Scientist: The target is the type IV pilus biogenesis protein PilP from Xanthomonadaceae: MPSRSVRLLPLLLACAWPVVAPAQDTADTGHVCASTVEPAQRLACYDRAFPPPPAVQQAATARAVDAFGLPRATTPMRNPQQSAEDADPTAIDARVSSVDHAGGRRTVTLDNGQRWSVEGGIAGPLVAGDVVTIRKGALGSHLLRTPGGVSLRARRVR

The starting design is a 70-residue minibinder: MPDYSRRERREYREIRRRIRRARRRARSPALRRALAAFERLVRELMAMGKFYFPFIAYILEQLEERVAAS

Co-folded model of the target and the binder:
Amino acid sequence: MPSRSVRLLPLLLACAWPVVAPAQDTADTGHVCASTVEPAQRLACYDRAFPPPPAVQQAATARAVDAFGLPRATTPMRNPQQSAEDADPTAIDARVSSVDHAGGRRTVTLDNGQRWSVEGGIAGPLVAGDVVTIRKGALGSHLLRTPGGVSLRARRVR
Amino acid sequence: MPDYSRRERREYREIRRRIRRARRRARSPALRRALAAFERLVRELMAMGKFYFPFIAYILEQLEERVAAS
């Protein structure tokens, strides 16, 4: 049998190269995602190409805590790696930095910079240094739990 | 029209400025086109109420690294 097959194999392998290299080498992930028309699909493309590291997810969670209790909560676009609780917390913990009485109400300033108006007069003592939990209640309301275990209706004012 | 805070509006302006700076510095036409497309995406997300700085800023940071490496 002649050795005809030996000469054809190298030529076939040589012809395979040009198909792949130039187009993929000039396009980075940003270029690939730019060709997707739908905005939600483009964002998903970027999230797959550049999965947010834990520090970025922690920053997004901190933003959700900063928005806790505000009357117009902007619902964040969730990255698939962010849990529902981190994106929209049901409760926060904070330390009281000051308590002001004005107009028969207590206004609590937290060490995170938030200010909350607290109902209930003198029930449930609160002082600077106390650790409190504020959680979502019914119908868009919030409850502040004192260290003594008293729950007080609270409304975010700043 | 989505209701954004002053902080969110400042962050949006920062992202837009950074994209424009990156476009001026990008040496390849393909990278400049990618940045222009990303700017359009950010504007669309802002209009849709889906602009969230930590995630958008991270994507932009990755694109800026590619500009610096060009």

How does it sit?

Colleague: All the structures and effects here come from computation, not from experiment. The binder's second helix lays Phe38 and Leu41 against target Tyr46, while its Glu44 forms a salt bridge with target Arg42. In the third helix, Phe55 and Tyr58 cover target Pro52 and Val56, and Gln62 and Arg66 lean on target Phe50. The loop between these helices reaches target Met77, and Glu11 in the first helix pairs with target Arg63.

Scientist: What happens with Ala30Glu and Leu41Trp in the binder?

Colleague: They are expected to hurt badly. Ala30 originally touches target His31, and Leu41 nestles among target Pro39, Arg42 and Tyr46. Tryptophan may be too large there, but the candidate has no reliable placement to show it.

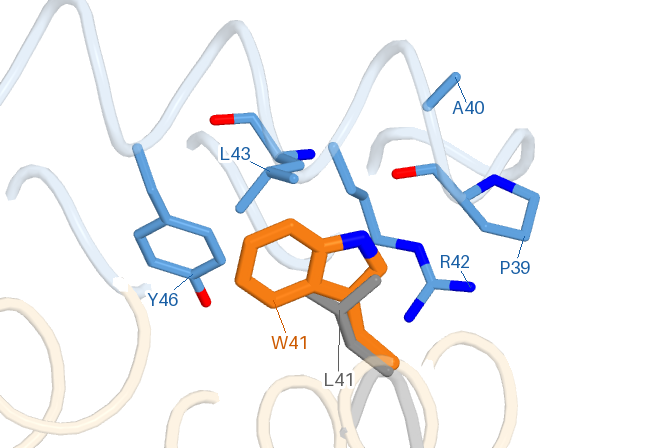
Leu41Trp is overlaid on the earlier pose near target Pro39, Arg42 and Tyr46, with the old side chain gray, the new orange and the target's residues blue. Each close-up shows one of several predicted models, with close polar atoms joined by dashes; only those that persist from model to model count as bonds in the text.

Scientist: And Glu8Ile, Phe38Val, Leu41Gln and Tyr58Leu?

Colleague: That set should also hurt greatly, leaving the pose uncertain. Glu8 hardly participates, but Phe38 and Leu41 cover target Tyr46, and Tyr58 covers target Phe50. Removing aromatic rings and making position 41 polar probably erodes that hydrophobic patch.

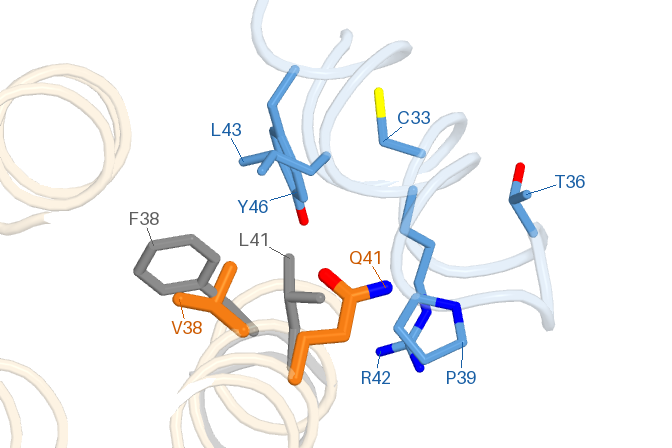
Leu41Gln and Phe38Val are superimposed on the earlier pose beside target Pro39, Leu43 and Tyr46.

Scientist: What about Ala34Leu with Glu44Ser?

Colleague: Expect them to hurt considerably. No dependable arrangement emerges. Leucine could crowd target His31 where alanine fits, and serine cannot replace glutamate's charge opposite target Arg42.

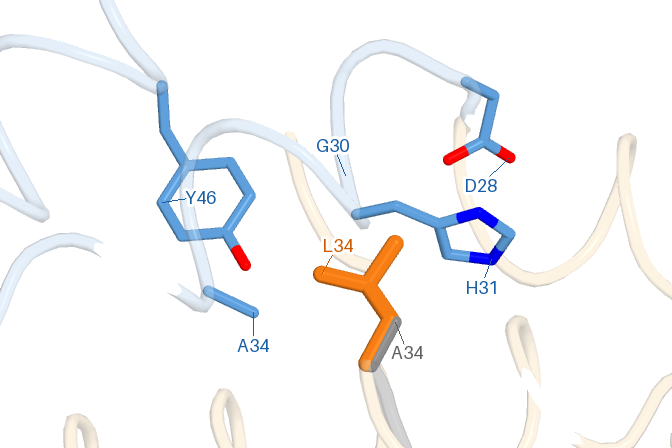
Ala34Leu is set onto the earlier pose near target Gly30 and His31.

Scientist: How do Glu11Ala and Gln62Val fare?

Colleague: They are predicted to hurt severely, and the binder's position becomes unclear. Alanine cannot keep the salt bridge to target Arg63. Valine, shorter than glutamine and less suited to a helix, may fail to reach target Phe50.

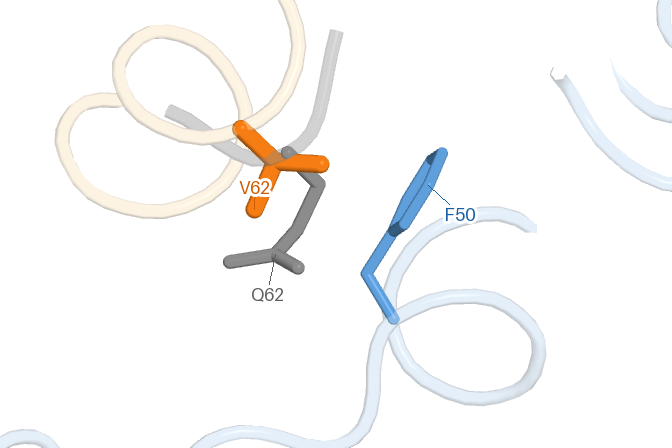
Gln62Val appears beside target Phe50.

Scientist: What about Asp3Arg with Leu41Phe?

Colleague: This pair is expected to help, and both enter the running best. Phe41 keeps leucine's contacts with target Pro39, Arg42 and Tyr46 and adds target Leu43, which binder Leu45 releases. The ring plausibly fills this site better. Position 3 only grazes the target before and after, though its contribution cannot be separated.

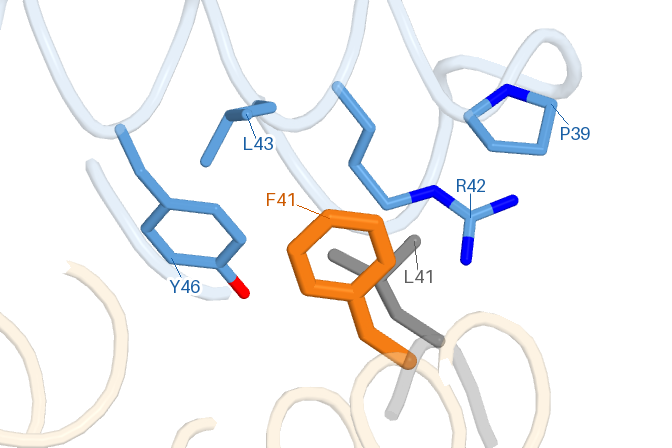
Leu41Phe is shown among target Pro39, Arg42, Leu43 and Tyr46.

Scientist: And Arg7Ala, Ala37Asp, Phe38Leu and Pro54Asp?

Colleague: Together they are expected to hurt. Asp54 turns proline's contact with target Arg63 into a salt bridge, and Asp37 meets target His31 and Ala34. However, binder positions 7 and 52 let go of that arginine, and Leu38 scarcely reaches target Tyr46. The lost packing may outweigh the new charge pair.

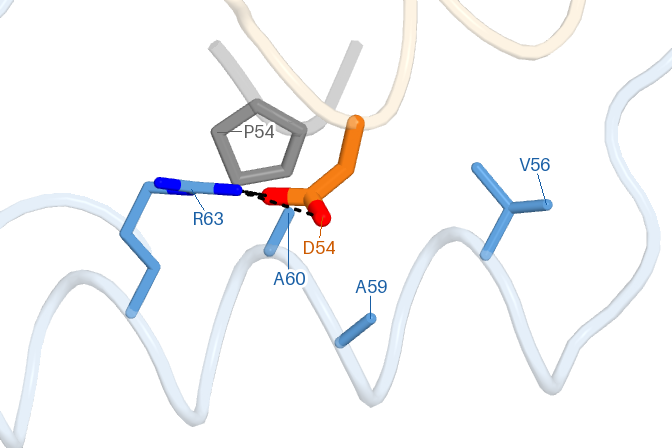
Pro54Asp is drawn with target Ala59, Ala60 and Arg63.

Scientist: What comes of Tyr4Phe, Glu11Gln, Ala34Val and Lys50Ser?

Colleague: The prediction is that they hurt. Val34 gains contact with target Gly30 and His31, and Ser50 trades lysine's contact with target Met77 for a hydrogen bond to the target's Thr75 backbone. Phe4 leaves target Thr74, and Gln11 loses the salt bridge to target Arg63, although binder Glu8 takes it over. These mixed exchanges reveal no clear cause.

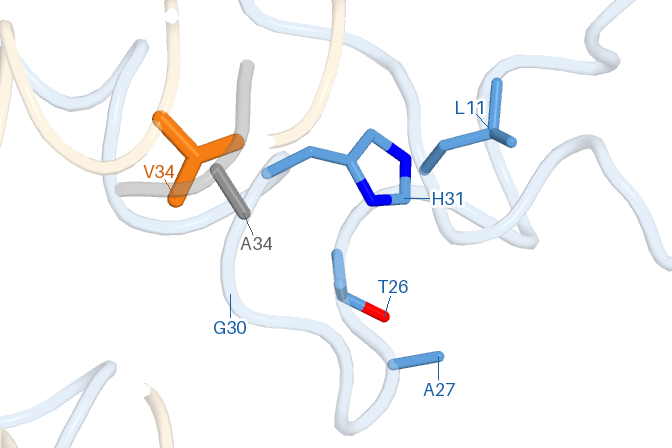
Ala34Val is shown near target Gly30 and His31.

Scientist: How about Ala34Phe with Tyr58Leu?

Colleague: They should hurt substantially, with no trustworthy pose. Phenylalanine may be too bulky where alanine skims target Gly30. Leucine may also cover target Phe50, Pro52, Pro53 and Val56 less well than tyrosine, since aromatic faces stack well against prolines.

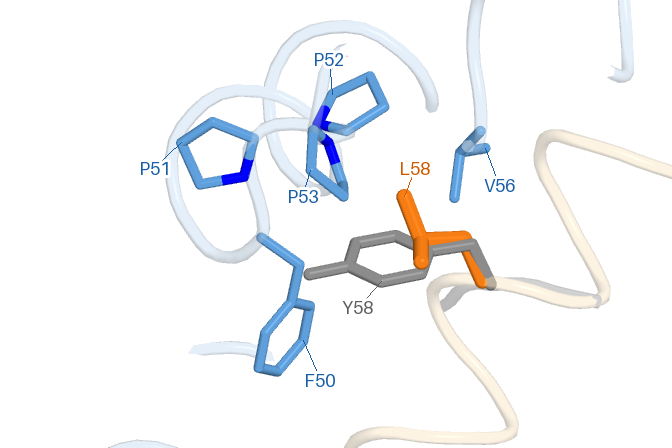
Tyr58Leu is overlaid on the earlier pose by target Phe50, Pro52, Pro53 and Val56.

Scientist: And Arg3Asn, Met48Trp, Gln62Ile and Leu63Trp?

Colleague: These are expected to hurt heavily. Arg3 is peripheral, but Met48 rests on target Pro39, and Gln62 and Leu63 on target Phe50. The tryptophans might overfill those sites, though the new contacts cannot be assigned.

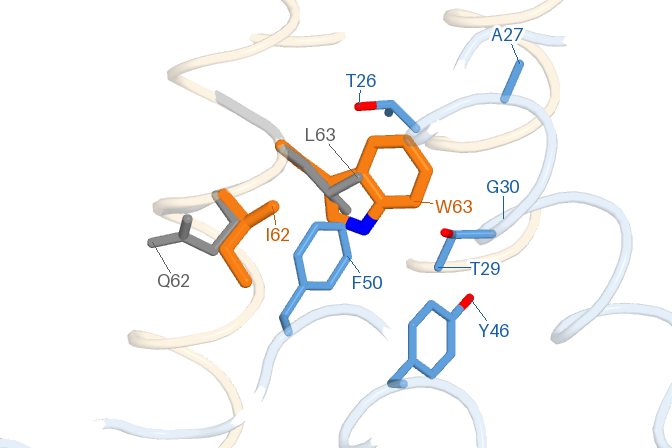
Leu63Trp and Gln62Ile are placed on the earlier pose near target Tyr46 and Phe50.

Scientist: What do Glu8Ile, Leu31Pro, Glu44Leu and Leu63Phe do?

Colleague: They are predicted to hurt sharply, leaving the docking unresolved. Glu8 and Leu31 only brush the target, but proline could disrupt the second helix, and Leu44 cannot pair with target Arg42. Any effect of Phe63, replacing a leucine against target Phe50, is obscured.

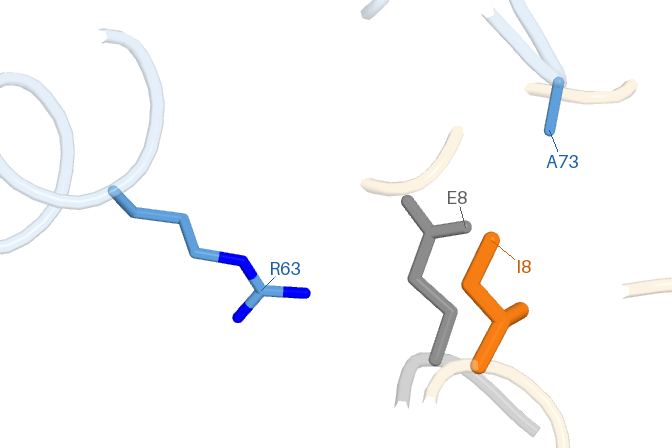
Glu8Ile is superimposed on the earlier pose beside target Arg63 and Ala73.

Scientist: What about Phe41Trp, Lys50Tyr, Tyr52Asn and Tyr58Asn?

Colleague: This combination should hurt a great deal, and it has no convincing placement. The asparagines remove rings that meet target Arg63 and Pro76 at position 52, and target Phe50 and Pro52 at position 58. Extra bulk near target Tyr46 and Met77 may compound the loss.

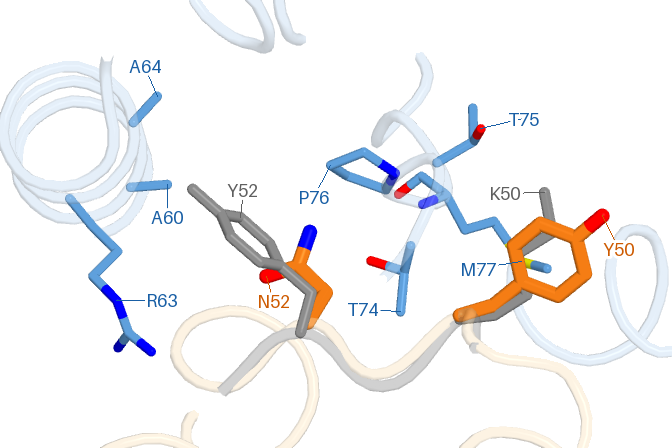
Lys50Tyr and Tyr52Asn are overlaid on the earlier pose near target Arg63, Pro76 and Met77.

Scientist: And Lys50Leu with Gln62Tyr?

Colleague: Expect these to hurt badly. In the running best, Lys50 lies against target Met77 and Gln62 against target Phe50. The replacements look chemically compatible, yet no reliable pose results, and the contacts don't explain why.

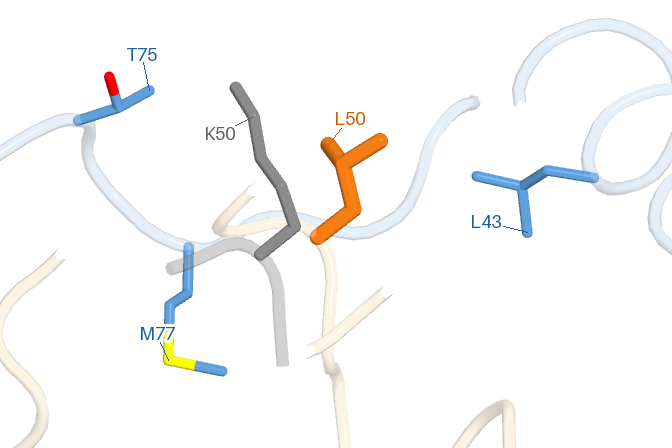
Lys50Leu appears with target Leu43, Thr75 and Met77.

Scientist: How do Tyr4Met, Ala30Arg, Lys50Ser and Tyr58His fare?

Colleague: They are expected to help, and all are carried forward. His58 preserves tyrosine's packing and adds hydrogen bonds to the backbone of target Phe50 and Pro51. Ser50 stays against target Met77 and now bonds to its backbone. Met4 loses target Thr74, and Arg30 has no stable partner. The binder also shifts, pairing its Arg7 with target Asp66. Compact polar side chains may suit the exposed backbone of these target loops, but no change is isolated, and Lys50Ser also appears in an earlier losing candidate.

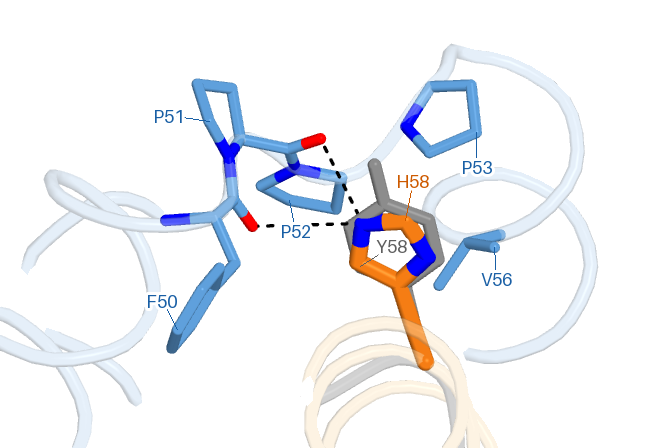
Tyr58His is shown by target Phe50, Pro51 and Pro52, with the old binder overlaid on the new pose.

Scientist: What about Arg7His, Glu11Arg, Arg33His and Ala34Ser?

Colleague: That set is predicted to hurt greatly. The binder moves, and His33 and Ser34 engage target His31. But His7 loses the salt bridge to target Asp66, and Arg11 puts a positive charge beside target Arg63. Replacing attraction with repulsion probably outweighs the gains.

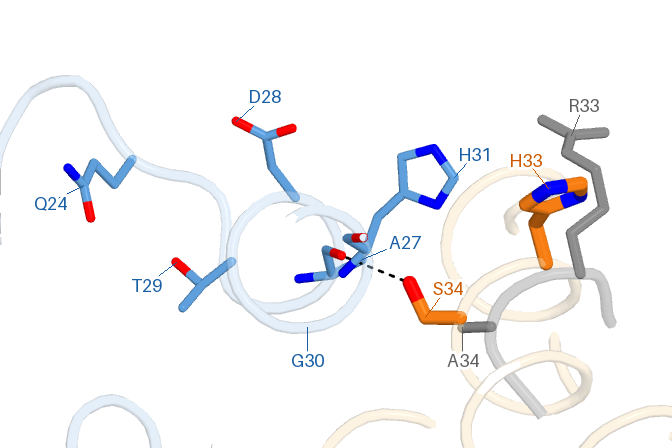
Ala34Ser and Arg33His are drawn near target Asp28, Gly30 and His31.

Scientist: And Glu44Asp with Arg66Ser?

Colleague: They should hurt. Asp44 retains the salt bridge to target Arg42, whereas Ser66 loses arginine's contact with target Phe50. That lost cover seems the likelier cause, although the shorter acid could matter too.

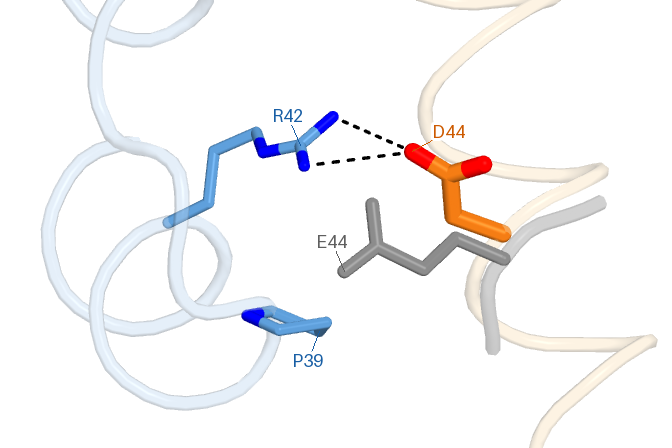
Glu44Asp appears beside target Pro39 and Arg42.

Scientist: What comes of Tyr52Ser and Leu63Phe?

Colleague: The pair is expected to help and joins the running best. Phe63 keeps leucine's contact with target Phe50 and extends to target His31 and Tyr46. Ser52 gives up tyrosine's packing against target Leu43 and Met77, along with its hydrogen bonds to the target's backbone, while binder Phe55 gains target Gln57. The larger aromatic cluster plausibly more than repays those losses.

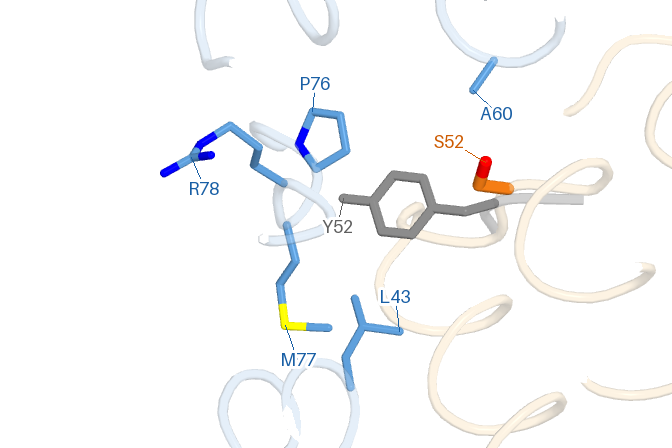
Tyr52Ser is shown with target Leu43, Ala60, Met77 and Arg78.

Scientist: How about Ser50Lys with Phe55Asn?

Colleague: These are expected to hurt. Lys50 still touches and hydrogen-bonds to target Met77, but Asn55 only skims a surface that phenylalanine covers broadly, including target Pro52, Val56, Ala60 and Asn79. Losing the ring is the probable cost.

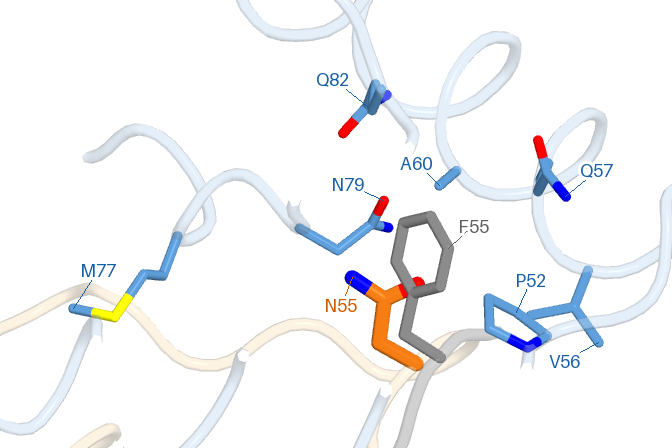
Phe55Asn is drawn among target Pro52, Val56, Ala60 and Asn79.

Scientist: Which design is best overall?

Colleague: The one carrying Asp3Arg, Tyr4Met, Ala30Arg, Leu41Phe, Lys50Ser, Tyr52Ser, Tyr58His and Leu63Phe. It is predicted to be far better than the start, with a confidently modelled interface: MPRMSRRERREYREIRRRIRRARRRARSPRLRRALAAFERFVRELMAMGSFSFPFIAHILEQFEERVAAS

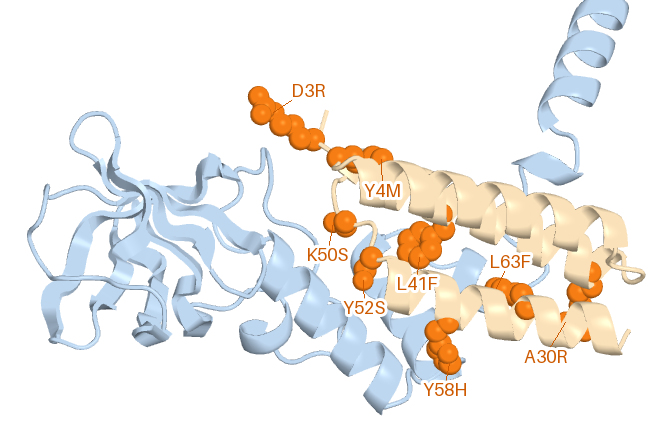
The final complex shows the target in pale blue and the binder in pale orange, with side chains that differ from the start as orange spheres.

Scientist: So what does this target want from a binder?

Colleague: The predictions favor aromatic cover: binder Phe38, Phe41 and Phe63 around target Tyr46, and binder Phe55 over target Pro52 and Val56. Histidine at binder position 58 offers both a ring and hydrogen bonds to the target's backbone, and serine at 50 suits the backbone of target Met77. The binder's long Gln62 and Arg66 flank target Phe50. Charges should be complementary, with binder Glu11, Glu44 and Arg7 facing target Arg63, Arg42 and Asp66, respectively.

Because the changes come in groups, the cautions are inferences. The predictions disfavor tryptophan at binder position 41, anything larger than alanine at 34, proline within the second helix, a positive charge at 11, and losing the rings at 38, 55 or 58.